# Editing a nanobody against the sulfur relay protein DsrC

Target, DsrC from a Gammaproteobacteria bacterium: MIMLNINVSTTTTAHRCYQLLDAEGFLIDPYDWSPAFTEARAAERQLELTEKHWQLISLIRHKYLILGAIPPMRSVCKAIGFEKHELKEQFGSCLDIWRLAGLPYPGEEAKTYMS

Starting nanobody (both chains numbered sequentially): QVQLQESGGGLVQAGGSLRLSCAASGGTSSLQYMGWFRQAPGKEREFVAASFWVEDDTYYADSVRGRFTISRDNAKNTVYLEMNSLKPEDTAVYYCAADRATTRRLSSPSEWDFWGQGTQVTVSS

The predicted pose of the binder on its target:
């Protein structure tokens, strides 16, 4: 029973991938994240991760974890160079980008706004 | 593999200035942070400064704020540490560090994936 990063921050014998994610697919503890987490989630959706994707992931994680803010997701994506149609085609929604970035449930208000 | 090479260390009189450089090579397109740590003899490695690669965000330890400036040259994949008003207590081995993604705090050495070999800075009285 081997899951990405399950051994790093957990003091229990939790072994399942679902123990790292909540019921809606958000990573419960964002500090269990590693690049491998994002690679695995991208592979599930057949998304090829490029330099732009890593810049986007890192910017979102930086603003949330270091600056303490939920960024305006469309503005962040545009600043990195993603067009609106690319975001929809590649991810579907800003909420899916949030999941890919390994961040926790953003709250009901933010979830609605990101949908 | 990402490789980091520091340069610019040396001996300087108190009150003087020194500029460190750190050039990154080998798969640098996914780097997100570059920064500096230092370790004095008998002490733990401590955070000095960091720069967020995607934006112009910079971070400093309280002990160096106002005296040290971190900057970067994206075309050269190089980060700099301009050290002014140097004090004897700034004497240490300075390590360049880089990370593709920090998972906790910038000040924690264990959160950084890539390290240079270090360059000695000695500030004489």
């Amino acid at each position: 029973m081997i899951m990405l990063n399950i051994n790093v921050s957990t003091t229990t014998t939790a072994h399942r991938c679902y123990q790292l994610l909540d019921a809606e697919g958000f990573l419960i503890d964002p500090y269990d994240w590693s690049p491998a987490f994002t690679e695995a989630r991208a592979a599930e959706r057949q998304l090829e991760l490029t330099e732009k994707h890593w810049q986007l992931i890192s910017l979102i994680r930086h603003k949330y974890l270091i600056l303490g803010a939920i960024p305006p997701m469309r503005s962040v994506c545009k600043a990195i160079g993603f067009e609106k149609h690319e975001l929809k085609e590649q991810f579907g929604s800003c909420l899916d980008i949030w999941r890919l970035a390994g961040l926790p449930y953003p709250g009901e208000e933010a979830k609605t706004y990101m949908s | 593999q990402v490789q980091l090479q520091e340069s610019g260390g040396g001996l300087v009189q108190a009150g003087g200035s020194l500029r460190l450089s750190c050039a990154a090579s080998g798969g640098t397109s996914s780097l997100q942070y570059m920064g500096w740590f230092r370790q004095a003899p008998g002490k733990e490695r401590e955070f000095v400064a960091a720069s967020f690669w995607v934006e112009d965000d910079t971070y400093y330890a309280d002990s160096v704020r106002g005296r040290f400036t971190i900057s970067r040259d994206n075309a050269k994949n190089t980060v700099y540490l301009e050290m002014n008003s140097l004090k004897p207590e700034d004497t240490a081995v300075y390590y360049c560090a880089a990370d593709r993604a920090t998972t906790r705090r910038l000040s924690s050495p264990s959160e950084w994936d890539f390290w240079g070999q270090g360059t000695q800075v000695t500030v004489s009285s």

All structures and binding effects described here were computed, and none should be taken as an experimental result.

## Q32→F

The binder's Q32, in CDR1, rested against target S58. With phenylalanine there, predicted affinity rose, and the variant became the incumbent. F32 kept the same partner, although binder S30 lost touch with target W54. A rigid ring may have covered this helical surface better than a flexible, polar amide.

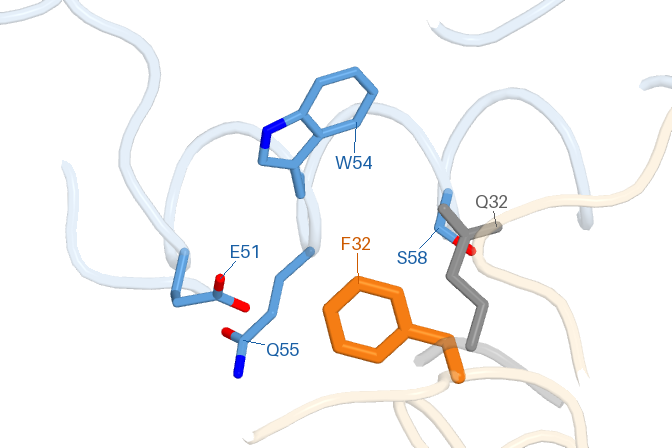
Q32→F near target W54, Q55 and S58, with the old side chain gray, the new one orange and target residues blue. In every panel, a dashed line is a polar contact in that particular model; only those that persist from model to model count as bonds in the text.

## R104→V

In CDR3, binder R104 lay against target Y31. Valine was predicted to weaken binding, so arginine stayed. V104 touched target Y31 and L65, and binder R105 also reached that tyrosine. Despite these added contacts, a short branched group was perhaps a poor substitute for arginine's long, charged side chain beside an aromatic ring.

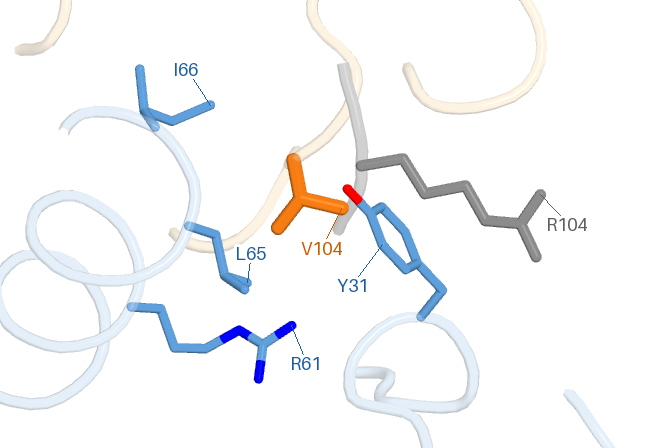
R104→V near target Y31, R61 and L65.

## R100→P

Binder R100, also in CDR3, had no persistent partner on the target. The proline variant underperformed in silico and was dropped. P100 had no partner either, so contacts did not explain the loss. Proline restricts the backbone and may have disturbed the loop.

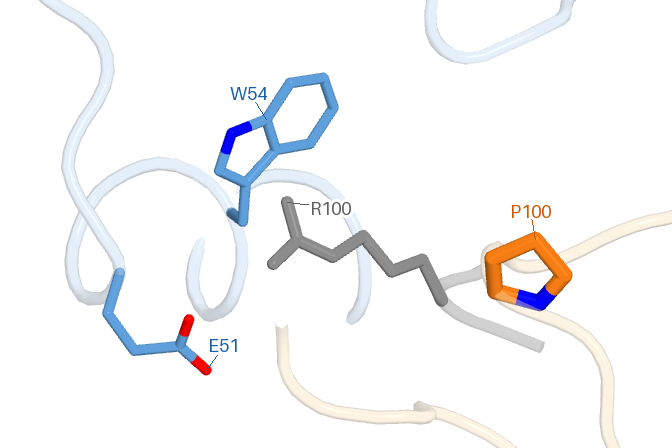
R100→P with target E51 and W54.

## S29→L and Y59→D

Binder S29 in CDR1 made no lasting target contact, whereas Y59 in CDR2 hydrogen-bonded to target H62 and lay against H62 and I66. Predicted affinity fell sharply, and both edits were discarded. No reliable binding arrangement emerged. Losing the tyrosine was a plausible cause, but the two effects could not be separated.

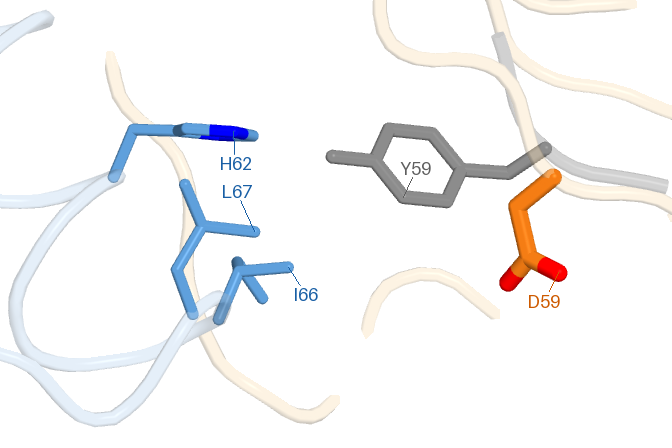
Y59→D near target H62, I66 and L67.

## Y33→L

The binder's Y33, in CDR1, both touched and hydrogen-bonded to target H62. Predicted binding was much weaker with leucine, and the incumbent stood. The complex could not be modelled with confidence. Leucine lacks both the flat ring and the hydroxyl, which probably served together to hold the histidine.

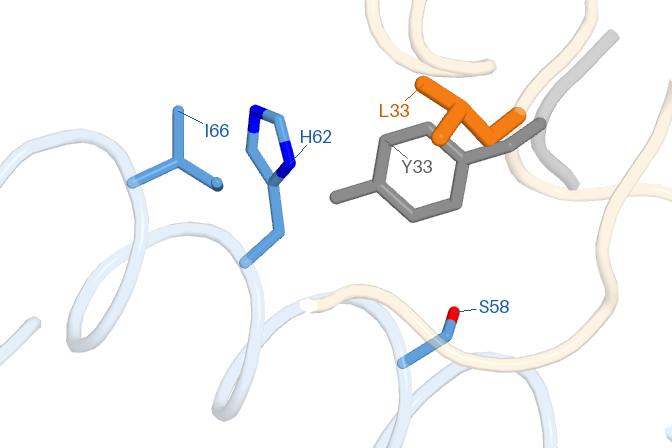
Y33→L near target S58, H62 and I66.

## F52→Y and T103→D

Binder F52 in CDR2 sat against target S58, L59 and H62, while T103 in CDR3 only grazed target Y31. The pair was expected to reduce affinity and was rejected. Y52 hydrogen-bonded to target S58 and to the backbone of S58 and L59, and D103 formed a salt bridge with target R61. Binder V54, however, lost target Q55. The new polar bonds may not have repaid the cost of stripping water from these groups.

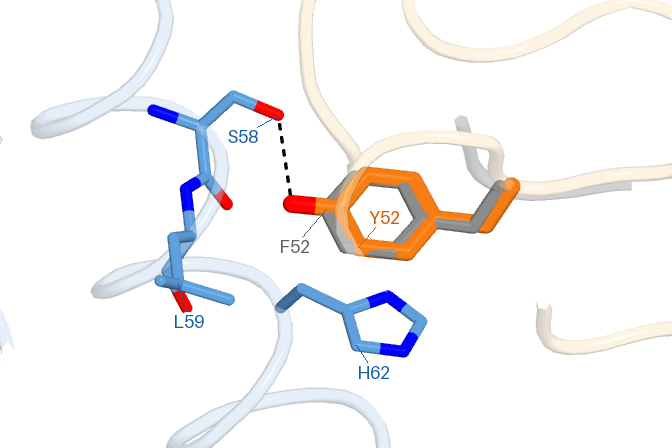
F52→Y near target S58, L59 and H62.

## Y33→F and A101→V

Binder Y33 supplied a hydrogen bond to target H62, and A101 in CDR3 touched target W33. This variant underperformed badly in silico and was set aside. F33 contacted target H62 and I66 without the hydrogen bond, and V101 reached target W33 and P35. CDR2 seemed to shift: its W53 met target I80, but its V54 lost target Q55, and its E55 lost both target L59 and a salt bridge to K63. Added nonpolar contact apparently could not offset these losses.

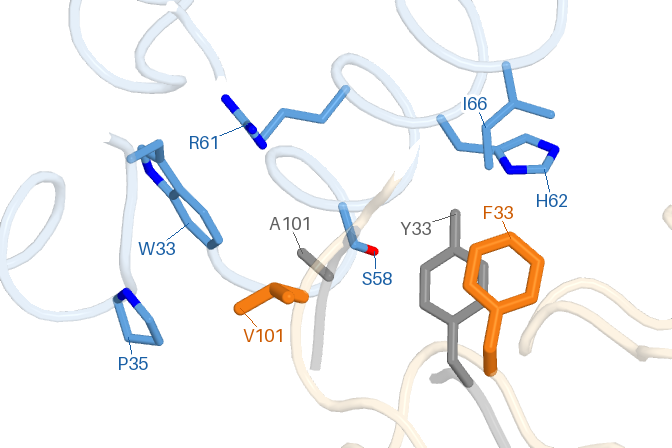
A101→V and Y33→F near target W33, P35, H62 and I66.

## T102→F and L106→I

Within CDR3, binder T102 lightly brushed target W33 and R61, and L106 leaned on target I66. Predicted affinity fell, leaving the incumbent in place. F102 touched target I66 and made a backbone hydrogen bond to R61, while I106 retained only marginal contact with I66. The ring may have displaced its fellow loop residue, though either edit could have been responsible.

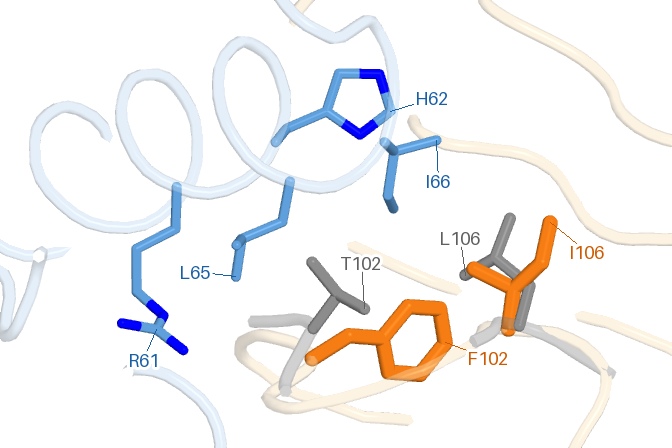
T102→F and L106→I near target R61, L65 and I66.

## L106→V

This edit shortened binder L106, the CDR3 residue lying against target I66. Predicted binding was weaker, and leucine was retained. V106 had no stable target contact. Binder W53 gained target I80, but binder V54 and E55 lost their holds on target Q55, L59 and K63. As the isoleucine contacts had also suggested, leucine's reach and shape seemed to matter more than hydrophobicity alone.

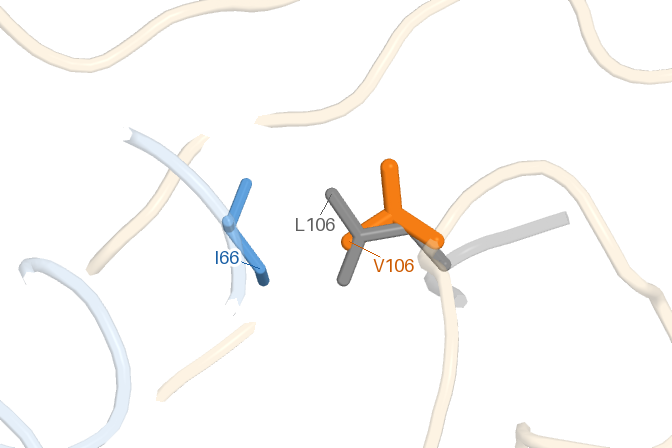
L106→V beside target I66.

## Y33→R

Arginine replaced binder Y33, the ring hydrogen-bonded to target H62. The edit was predicted to weaken binding greatly and was not kept. The modelled placement became uncertain. Arginine can donate hydrogen bonds, but its charge and flexibility probably made it a poor stand-in for tyrosine.

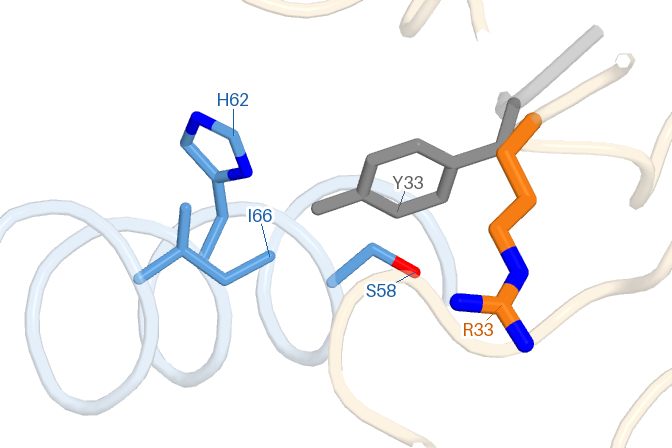
Y33→R near target S58, H62 and I66.

## F52→P and Y59→F

Both CDR2 rings of this pair contacted target H62, with binder F52 also covering target S58 and L59, and binder Y59 adding a hydrogen bond to H62 and contact with I66. Predicted affinity dropped steeply, so neither edit survived. No dependable bound structure was obtained. Proline may have distorted CDR2, the missing hydroxyl may have mattered, or both.

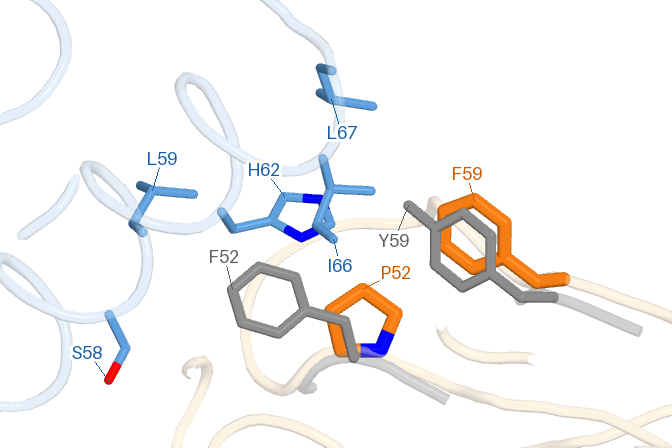
Y59→F and F52→P near target S58, L59, H62 and I66.

## Y33→F

Made alone, this edit removed just the hydroxyl through which binder Y33 bonded to target H62. It underperformed the incumbent in silico and was rejected. F33 still lay against target H62 and also touched I66. The loss was milder than with leucine or arginine, suggesting that ring and hydroxyl each contributed. It was also milder than in the pairing with A101→V, implying that valine had added a penalty there.

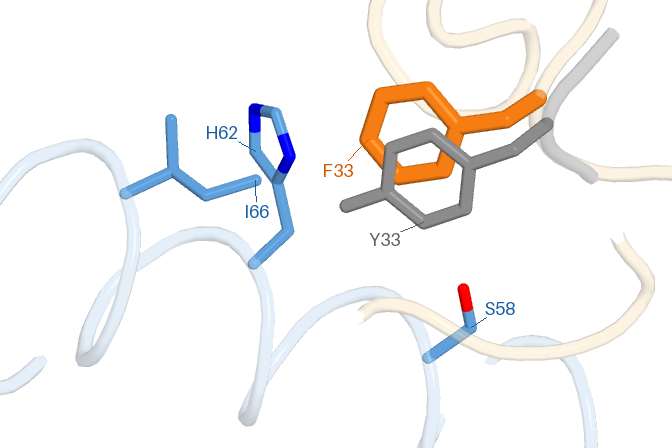
Y33→F near target S58, H62 and I66.

## F52→I and T102→N

Binder F52 spanned target S58, L59 and H62, while binder T102 only skimmed target W33 and R61. Together the edits were expected to enhance affinity, and this variant became the incumbent.

N102 nestled against target Y31 and W33, hydrogen-bonding to the W33 backbone and to R61. I52 kept only target H62, but binder F32 spread onto target L59 and H62, and binder S30 reached target P35. Binder D57 lost its hydrogen bond to target H62, and binder Y59 lost target I66. Asparagine's amide, both donor and acceptor, plausibly suited this site, while isoleucine may have made room for F32. Neither edit was tested alone.

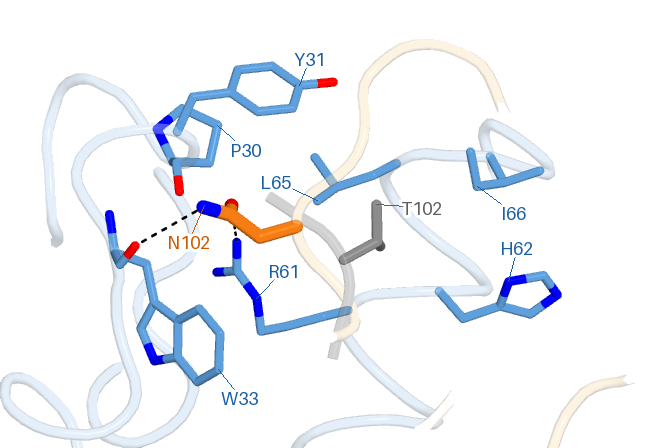
T102→N near target Y31, W33 and R61.

## Y59→L

In the new incumbent, binder Y59 still touched and hydrogen-bonded to target H62. Leucine made predicted binding far weaker and was discarded. L59 of the binder contacted only target I66. The histidine thus appeared to need this second tyrosine too, consistent with both earlier double edits that removed it.

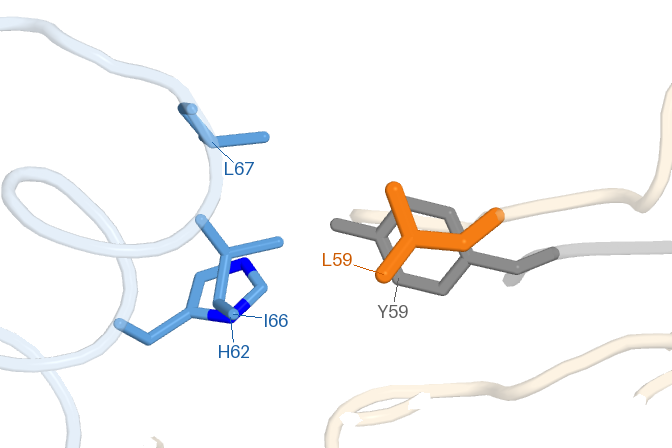
Y59→L near target H62, I66 and L67.

## F32→Q and N102→G

Binder F32 now covered target S58, L59 and H62, and binder N102 engaged target Y31, W33 and R61. Predicted affinity fell heavily, and the incumbent was unchanged. The model found no trustworthy docking. Losing the ring, losing the amide or loosening CDR3 with glycine could each have contributed.

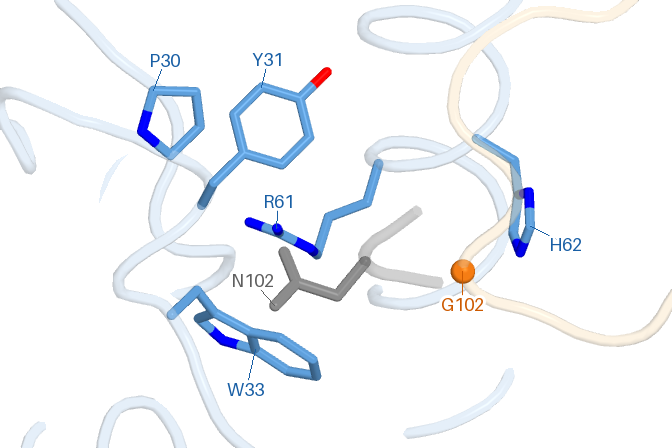
N102→G near target Y31, W33 and R61.

## R104→I

Binder R104 had kept its contact with target Y31. Isoleucine was expected to reduce affinity severely and was not adopted. The binder could no longer be placed with confidence. Together with the valine result in an earlier background, this suggested that branched hydrophobic residues could not replace arginine's reach or charge.

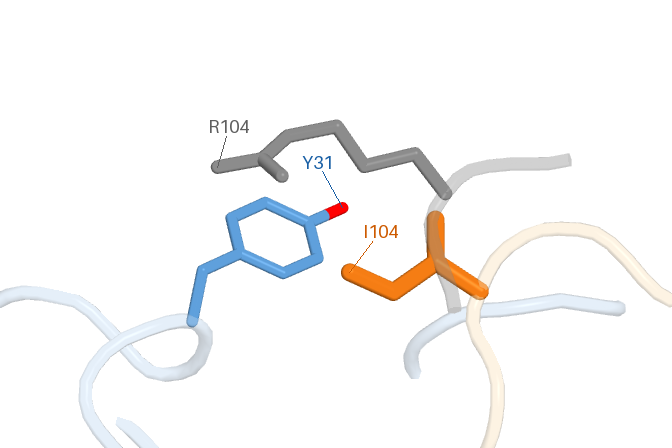
R104→I beside target Y31.

## W53→R

Binder W53, in CDR2, lacked a consistent target contact. The arginine variant outperformed the incumbent in silico and replaced it. R53 formed a salt bridge with target E51 and lay along Q55, while binder S29 gained a hydrogen bond to the same glutamate. A long, positive side chain probably exploited an acidic site that tryptophan had left unused.

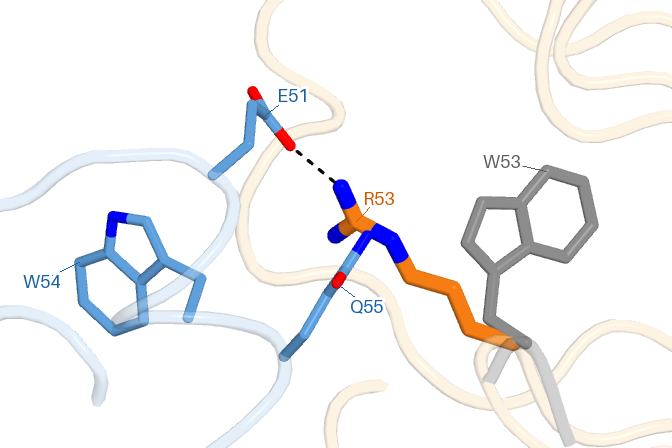
W53→R near target E51, W54 and Q55.

## F32→Q

This edit alone restored the starting glutamine in place of binder F32, which lay across target S58, L59 and H62. Predicted binding was much weaker, so phenylalanine remained. No convincing complex was modelled, although the starting design had accommodated glutamine. The interface had probably come to depend on this ring once F52→I removed the other phenylalanine from the same patch.

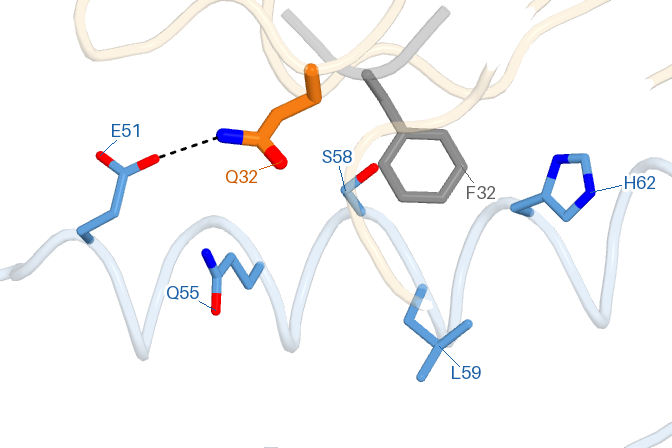
F32→Q near target S58, L59 and H62.

## V54→I

Binder V54, in CDR2, touched target Q55 and I80. Predicted affinity fell with isoleucine, and valine was kept. I54 had the same partners, so the contacts offered no explanation, although the extra carbon may have crowded the site.

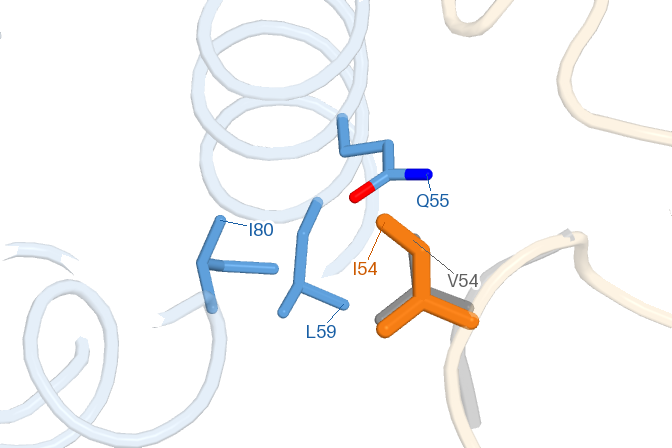
V54→I near target Q55, L59 and I80.

## The resulting design

The best design carried Q32→F, F52→I, W53→R and T102→N. Its interface was modelled with confidence, and its predicted binding was far stronger than that of the starting nanobody.

Final sequence: QVQLQESGGGLVQAGGSLRLSCAASGGTSSLFYMGWFRQAPGKEREFVAASIRVEDDTYYADSVRGRFTISRDNAKNTVYLEMNSLKPEDTAVYYCAADRANTRRLSSPSEWDFWGQGTQVTVSS

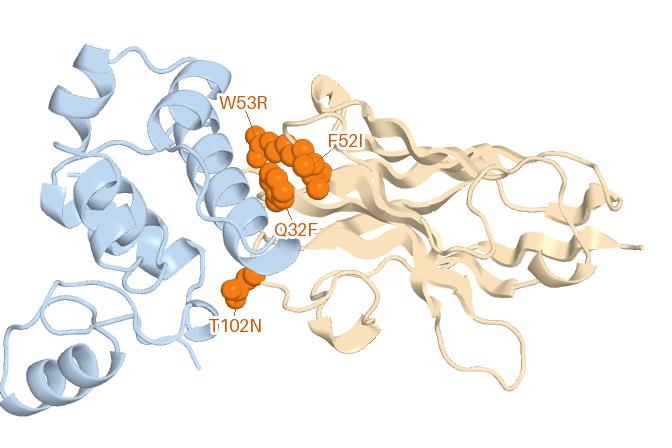
The final complex, with the target pale blue, the binder pale orange and side chains that differ from the start as orange spheres.

## What DsrC wants from a binder

The predictions favored an interface centered on the target helix bearing S58, L59 and H62. Binder positions 33 and 59 each called for tyrosine, offering a ring and a hydrogen bond to target H62. Phenylalanine at binder position 32 covered the adjoining surface, with isoleucine accommodated at 52.

Around this core, the models favored arginine at binder position 53 opposite target E51, compact valine at 54, and arginine at 104 against target Y31. Asparagine at binder position 102, gained together with I52, bonded to target R61 and the W33 backbone. Binder E55 paired with target K63, and leucine was preferred at binder position 106 in the background tested.

The predictions argued against replacing either tyrosine, returning position 32 to glutamine, placing proline at 100 or putting branched hydrophobic residues at 104. Extra contacts alone were a poor guide, since several variants gained them and still lost predicted affinity.